The target is a gammaproteobacterial protein annotated as a pseudouridine synthase, possibly just one domain of it. The binder is an antibody Fv with a heavy chain (HC) and a light chain (LC). All structures and binding effects here are computed, not measured.

Target sequence: MSDDSRQVHRVADSLLNIEIELRRLELWQEDRPAPEAFQSTQPFCIDTMTFPQWLQFVFLERMAMMVEAGEPLPSISGIAPMVEEHFRGLPQSGRQLQAALEEMDRLLTGEGQ

Starting design: VH: EVQLVESGGGLVQPGGSLRLSCAASGFTFSDYTMHWVRQAPGKGLEWVASIYPYDGDSYYADSVKGRFTISADTSKNTAYLQMNSLRAEDTAVYYCARSRLFGLAYWGQGTLVTVSS VL: DIQMTQSPSSLSASVGDRVTITCRASQRYDGIIGLAWYQQKPGKAPKLLIYSADRLQSGVPSRFSGSRSGTDFTLTISSLQPEDFATYYCQQRQQNARLTFGQGTKVEIK

Predicted structure:
Amino acid sequence: MSDDSRQVHRVADSLLNIEIELRRLELWQEDRPAPEAFQSTQPFCIDTMTFPQWLQFVFLERMAMMVEAGEPLPSISGIAPMVEEHFRGLPQSGRQLQAALEEMDRLLTGEGQ
Amino acid sequence: EVQLVESGGGLVQPGGSLRLSCAASGFTFSDYTMHWVRQAPGKGLEWVASIYPYDGDSYYADSVKGRFTISADTSKNTAYLQMNSLRAEDTAVYYCARSRLFGLAYWGQGTLVTVSS
Amino acid sequence: DIQMTQSPSSLSASVGDRVTITCRASQRYDGIIGLAWYQQKPGKAPKLLIYSADRLQSGVPSRFSGSRSGTDFTLTISSLQPEDFATYYCQQRQQNARLTFGQGTKVEIK
Repeated sequence: MSDDSRQVHRVADSLLNIEIELRRLELWQEDRPAPEAFQSTQPFCIDTMTFPQWLQFVFLERMAMMVEAGEPLPSISGIAPMVEEHFRGLPQSGRQLQAALEEMDRLLTGEGQ
Repeated sequence: EVQLVESGGGLVQPGGSLRLSCAASGFTFSDYTMHWVRQAPGKGLEWVASIYPYDGDSYYADSVKGRFTISADTSKNTAYLQMNSLRAEDTAVYYCARSRLFGLAYWGQGTLVTVSS
Repeated sequence: DIQMTQSPSSLSASVGDRVTITCRASQRYDGIIGLAWYQQKPGKAPKLLIYSADRLQSGVPSRFSGSRSGTDFTLTISSLQPEDFATYYCQQRQQNARLTFGQGTKVEIK
């Protein structure tokens, strides 16, 4: 049985933080990707979306819906490194977003059982 | 079927204490954040306190911090609101409500607390 | 200190009208994920209509919708029905399960 009940409160806070940081960094977009972009079979939809788009339109949406429905949280990892790579060479700091995603990675891999 | 039933309301003098209960059924109690929300007569909704029953993390509105304590007993599927040092402005219908992430989808019927000399 | 400001405080409308209610959150709390709308009739507990700004709660009629425009959140009733005369509240959730409600908007029969 998953430990999802122990983590739901902290997942909620992390989802809120991720949205806030995406908006602060001007990475939140109003236009939704084309439906075809959501049909990717690659990790993080890397062939059809940017990583901020994946966070906004796939990860945040799916997580919010799954938690509200009482579904088990997915086992996914490596989210924070993808953000770190996105900011490599950019003048704007992504440190607060990366911290929020490091916490999410811990929650989704079962650390802190 | 999810149900939340509040009890413990009544008339109490200023400075007095009262304990409200919210008996829950129809869901795994420890999986969901529980909230107390109050509504003074003729007024809007005001959040009071929240608890995550699994680990006991709890949070309070500034207007009640230090006077009210929210708690949960997972063996009884019940959340509690211990109200101390009550004031006239605490007079309200007190609702318990449940959310998992966002949105309070389930509410009890409310229990009336009247603080009056 | 989060604030949720609803407008208007009250309105009068006829059955069939399109009704729009607006809610503005304090700058830090203007995200969509924690934003909800409730309906409350006299003597009853509130009923969740919309969560995460635009997600319709199960069992709620499709004439209700939510959106975000700029920094304002909007609840729309596309064609007002007799059972929709009630008071409506927006609510934002911030970290640590803290909730803040707007002051409410009363929708009355014209």

The site is mostly helical, with a hydrophobic patch around Ala12, Leu16 and Val67 bordered by charged residues such as Asp13, Glu19, Arg23 and Glu68. Binder residues always carry HC or LC, and all others belong to the target. Numbering is sequential along each chain, not by an antibody scheme.

How do HC S30D and LC G31S change predicted binding? They boost it greatly. In CDR-L1, LC Gly31 only brushes Glu19 and Arg23, whereas serine offers a hydroxyl and hydrogen-bonds to Glu19. HC position 30 stays at the fringe near Ser5, and elsewhere HC Asp55 gains a salt bridge to Arg10. The serine is a plausible contributor, though the mutations arrive together. Both are carried forward.

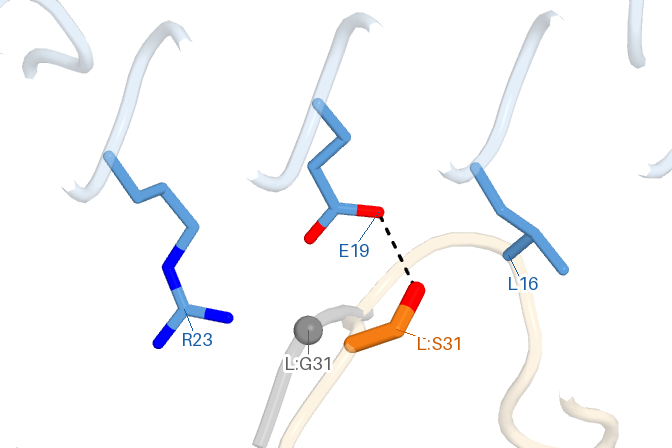
LC G31S beside Leu16, Glu19 and Arg23, with the old side chain gray, the new one orange and target residues blue. These views use one predicted model apiece and draw its polar contacts as dashes; some don't hold up in repeat predictions, and the text doesn't count them.

Do LC D30M, I32D and Y51N improve recognition of the target? Yes, predicted recognition improves. LC Met30 gives up the aspartate's salt bridge to Arg23, but LC Asp32 forms its own and keeps the backbone hydrogen bond to Glu19, despite their like charges. In the framework, LC Asn51 hydrogen-bonds to Glu68, where tyrosine only packed. Polar partners seem to suit this charged rim, and all three mutations join the best design so far.

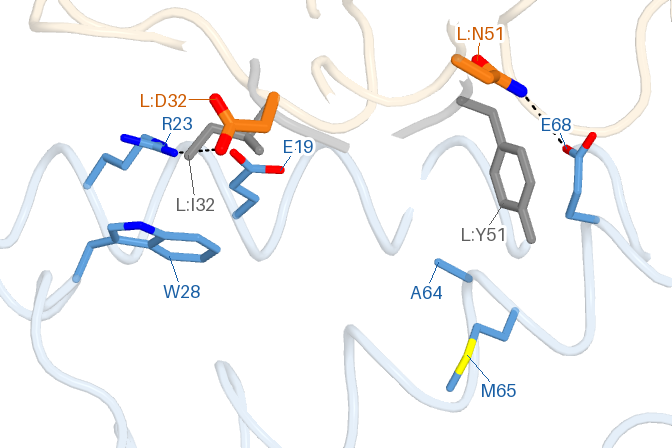
LC I32D and Y51N with Glu19, Arg23, Trp28 and Glu68.

A candidate with LC D32E and G34L binds about as well as the best design so far: true or false? False; it is predicted to bind worse. LC Glu32 keeps the Arg23 salt bridge and reaches Trp28, while LC Leu34 packs against Leu16, which glycine hardly touched. Yet the pose shifts, and HC Tyr52 loses its hydrogen bond to Asp13. The added bulk may unseat the binder, and both mutations are dropped.

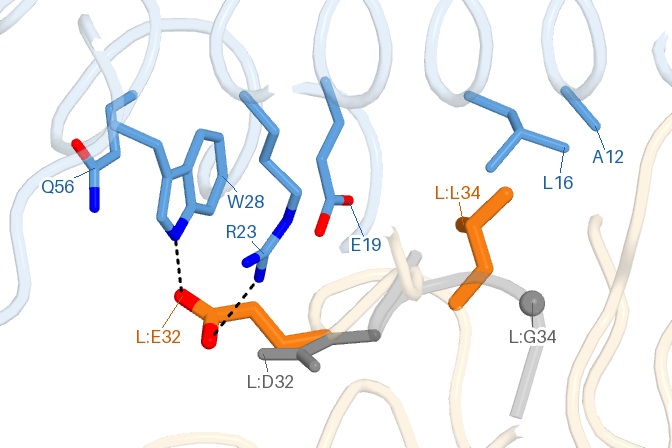
LC D32E and G34L with Leu16, Glu19, Arg23 and Trp28.

Which way does predicted binding move with HC D57T, LC D32Y and LC Q57R? Sharply downward. HC Thr57 in CDR-H2 loses the aspartate's salt bridge to Arg10, and LC Tyr32 loses the one to Arg23. LC Arg57 finds no stable partner, and the pose moves. Removing acids from beside the target's arginines probably contributes, so this candidate is set aside.

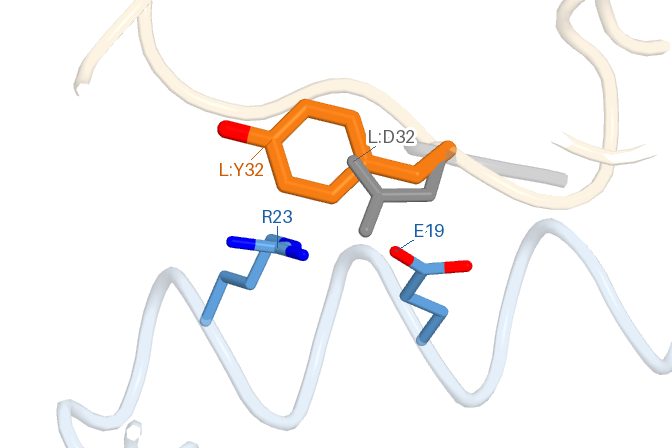
LC D32Y near Glu19 and Arg23.

Would HC D31T, LC S31I and LC N51D be worth keeping? No, predicted binding declines steeply. HC Thr31 still rests against Ser5 but loses the hydrogen bond, and LC Ile31 extends its packing to Leu16. LC Asp51 replaces a hydrogen bond to Glu68 with a negative charge beside that acid, a likely source of repulsion.

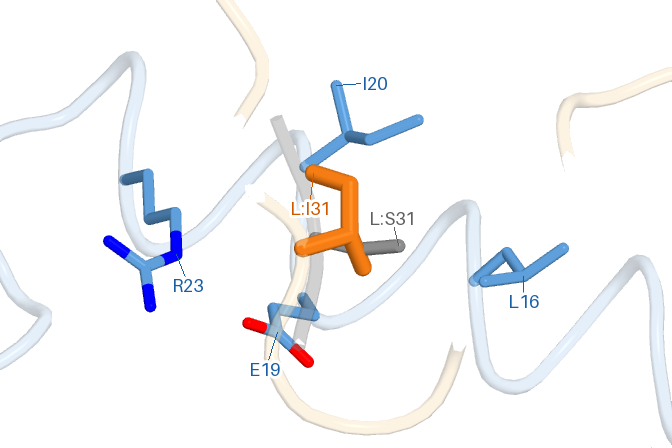
LC S31I among Leu16, Glu19, Ile20 and Arg23.

What do HC D31P and D55N do to predicted binding? They leave it about as is. HC Pro31 in CDR-H1 loses the hydrogen bond and packing with Ser5, and neutral HC Asn55 loses the salt bridge to Arg10. These contacts appear dispensable, perhaps because they are peripheral and HC Asp57 remains available to Arg10. With no gain, neither mutation is kept.

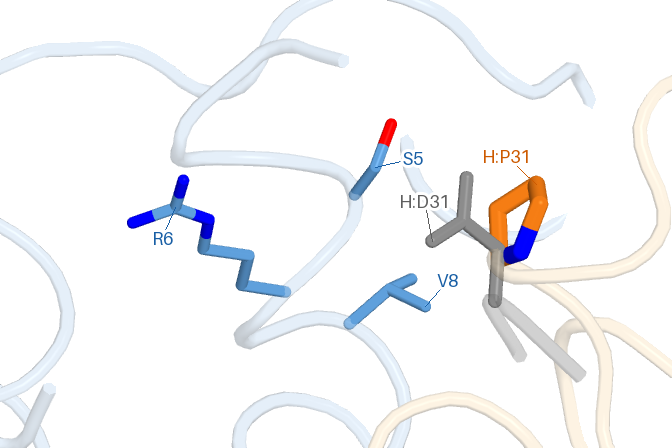
HC D31P near Ser5, Arg6 and Val8.

Do HC T33S, LC Y29Q and LC S31Y confer better recognition? No, predicted recognition worsens greatly. The pose changes: LC Gln29 lies against Leu16, where the tyrosine lay on Arg23 and Arg24, and LC Tyr31 leaves Glu19 and Ile20 for Leu60, Glu61 and Ala64. HC Ser33 hydrogen-bonds to Asp4, while HC Phe102 leaves Leu16. An aromatic ring may be too large for the serine's place. The candidate is discarded.

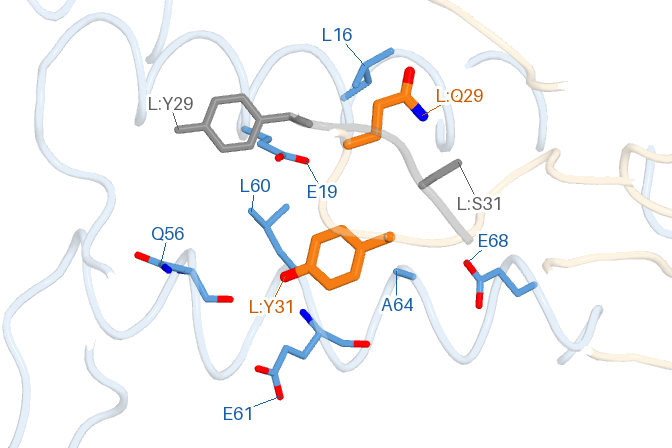
LC S31Y and Y29Q with Leu16, Glu19, Leu60, Glu61 and Ala64, the old binder laid onto the new pose.

Is it true that HC Y52T, HC R100F and LC Q94F leave binding about equal? No, predicted binding is far weaker. HC Thr52 still packs on His9 but lacks the tyrosine's hydrogen bond to Asp13. In CDR-H3, HC Arg100 lay along Val8, Val67 and Gly70 and hydrogen-bonded to the Val67 backbone; phenylalanine only packs against Glu68. LC position 94 remains marginal. The lost hydrogen bonds are plausible causes, and nothing is retained.

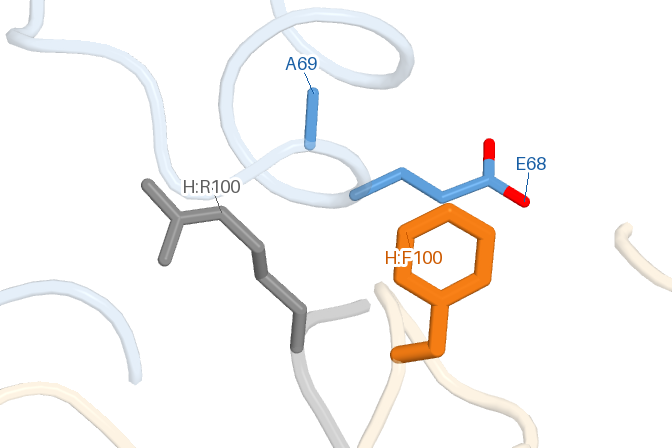
HC R100F near Glu68 and Ala69, the old binder laid onto the new pose.

Where does predicted binding go with HC R100H and LC R55E? Far downward. The shorter HC His100 merely grazes Glu68, giving up arginine's packing and backbone hydrogen bond. LC Glu55 in CDR-L2 puts an acid near Glu68, where the arginine was only lightly touching Met65. Either could be costly, and both are left behind.

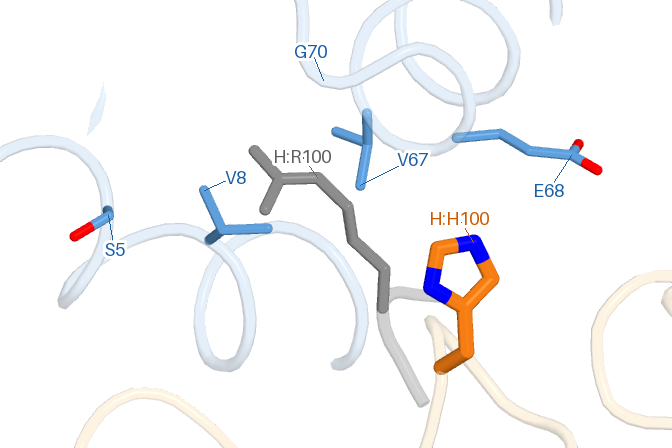
HC R100H with Val8, Val67, Glu68 and Gly70.

If HC D31E, R100L and F102E were adopted, would they help? No, predicted binding falls heavily. HC Glu31 loses hold of Ser5. HC Leu100 still packs on Val8 and Val67, but its side chain cannot hydrogen-bond. HC Glu102 abandons the phenylalanine's hydrophobic contacts with Ala12 and Leu16 and sits against the like-charged Glu68, which looks doubly unfavorable.

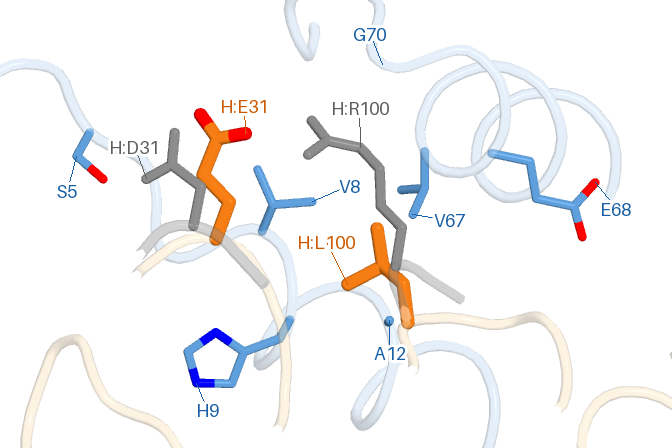
HC R100L and D31E with Ser5, Val8, His9 and Val67.

How do HC Y52I and F102H affect predicted binding? They erode it. HC Ile52 keeps the packing on His9 but has no hydroxyl for Asp13. HC His102 trades Ala12 and Leu16 for packing and a backbone hydrogen bond with Glu68, suggesting that a polar ring is a poor substitute on this patch. Neither is kept.

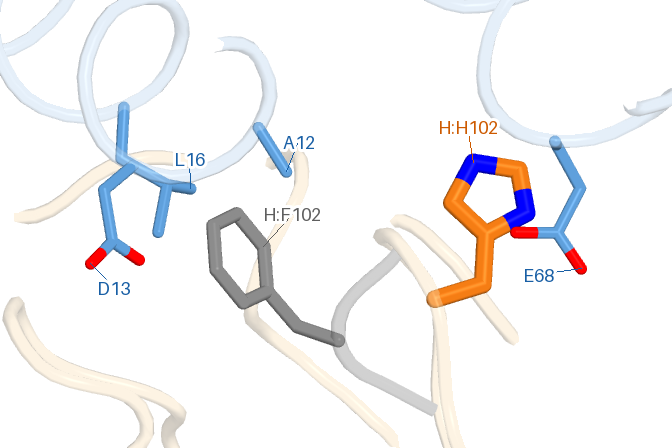
HC F102H with Ala12, Asp13, Leu16 and Glu68.

Is the target better recognized with HC R100D and LC Q95N? No, predicted recognition is far worse, and the binder cannot be placed reliably. In CDR-L3, LC Gln95 had packed against Leu16 and Ile20 and hydrogen-bonded to Asn17 and Arg24. Asparagine may be too short for that span, and HC Asp100 reverses a charge near Glu68, but without a dependable pose these are guesses. Both are dropped.

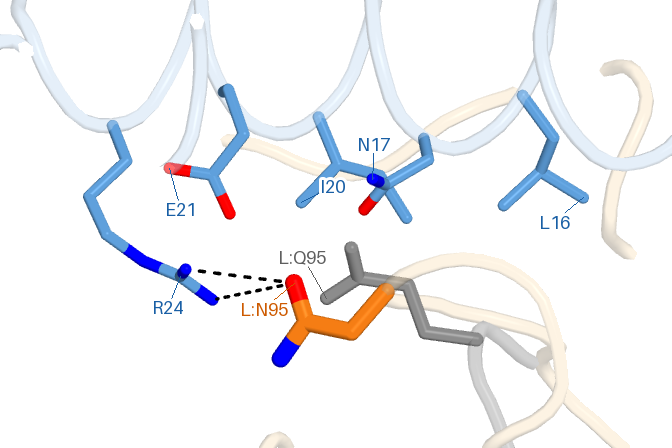
LC Q95N with Leu16, Asn17, Ile20 and Arg24.

A candidate with HC D55I, HC F102M and LC N51I matches the best design so far: true or false? False; its predicted binding is much weaker. HC Ile55 loses the Arg10 salt bridge, a loss tolerated earlier with asparagine. HC Met102 still packs on Ala12 and Leu16, and LC Ile51 touches Glu68 without a hydrogen bond. That missing bond or the missing aromatic ring may matter, though the contacts do not fully explain so large a drop. The candidate is set aside.

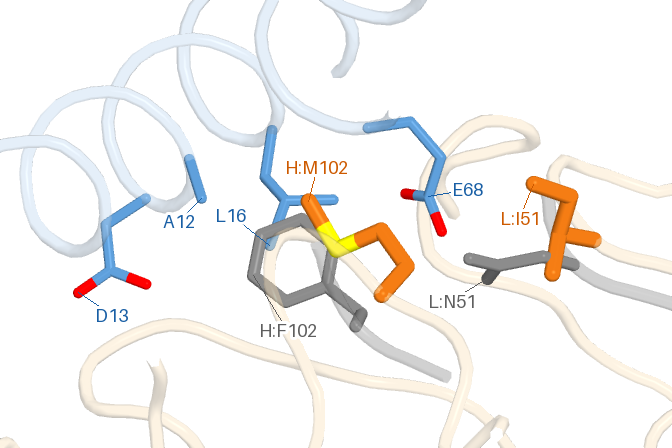
HC F102M and LC N51I with Ala12, Leu16 and Glu68.

In which direction do HC T33V and LC Y29D move predicted binding? Upward. The tyrosine in CDR-L1 packed on Arg23 and Arg24; LC Asp29 stays against Arg24 and adds a salt bridge to it. HC Val33 makes no lasting contact, so the new charge pair is the likelier explanation. The gain comes even as HC Asp31 lets go of Ser5, and both mutations are carried forward.

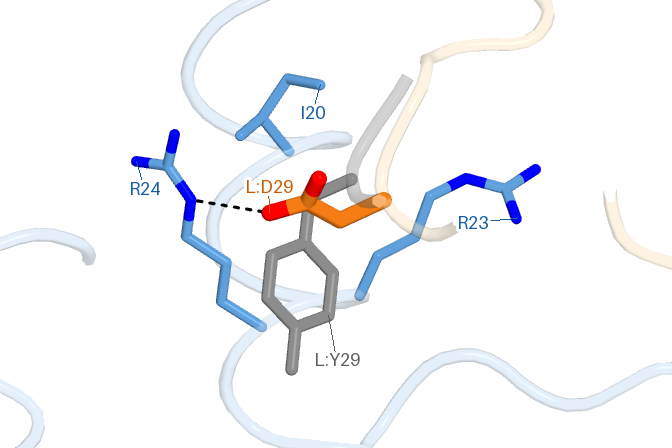
LC Y29D with Ile20, Arg23 and Arg24.

Would HC Y54E and LC R93H be worth adopting? Not especially; predicted binding barely changes. HC Glu54 swaps packing on His9 for a hydrogen bond to it and a salt bridge to Arg10. LC His93 loses the arginine's salt bridge to Asp13 and its packing on Leu16. Gain and loss may cancel, and the best design so far stands.

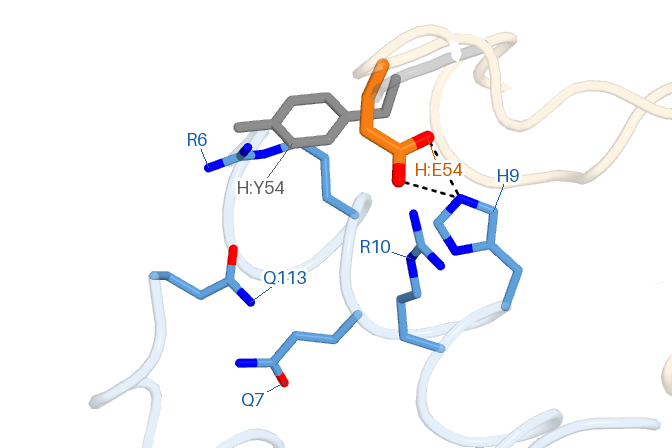
HC Y54E with Arg6, His9 and Arg10.

The best design overall carries HC S30D and T33V with LC Y29D, D30M, G31S, I32D and Y51N. It is predicted to bind far better than the start, with a confidently modelled interface.

Final design: VH: EVQLVESGGGLVQPGGSLRLSCAASGFTFDDYVMHWVRQAPGKGLEWVASIYPYDGDSYYADSVKGRFTISADTSKNTAYLQMNSLRAEDTAVYYCARSRLFGLAYWGQGTLVTVSS VL: DIQMTQSPSSLSASVGDRVTITCRASQRDMSDIGLAWYQQKPGKAPKLLINSADRLQSGVPSRFSGSRSGTDFTLTISSLQPEDFATYYCQQRQQNARLTFGQGTKVEIK

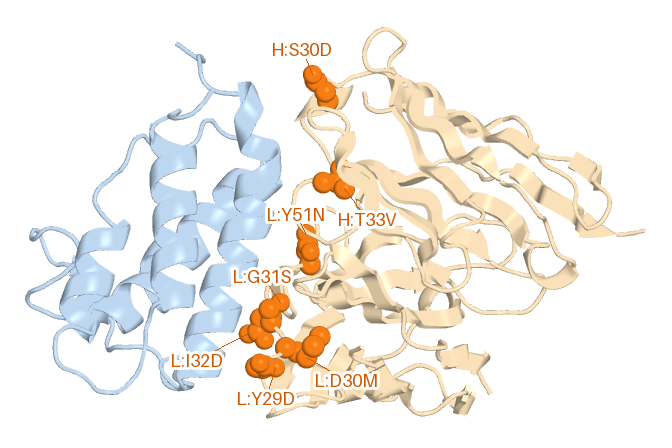
The final complex, with the target pale blue, the binder pale orange and the side chains that differ from the start as orange spheres.

Since every candidate combines mutations, each position's role is an inference. The predictions favor a hydrophobic center: HC Phe102 on Ala12 and Leu16, HC Leu101 on Ala64 and Val67, and LC Ile33 on Leu15 and Leu16. Beside it they favor long side chains that both pack and make polar contacts, namely HC Tyr52 at His9 and Asp13, HC Arg100 along Val67 and Gly70, and LC Gln95 from Asn17 to Arg24.

At the rim, they favor aspartates facing the target's arginines: LC Asp29 for Arg24, LC Asp32 for Arg23 and HC Asp57 for Arg10. Glu68 is best met by hydrogen-bond donors or positive charge, as with LC Asn51, LC Gln57 and LC Arg55, and a small serine suits LC position 31 beside Glu19. The predictions argue against acids near Glu68, extra bulk at LC positions 31, 32 and 34, and replacing HC Tyr52, HC Arg100 or HC Phe102. Contact with Ser5 appears optional.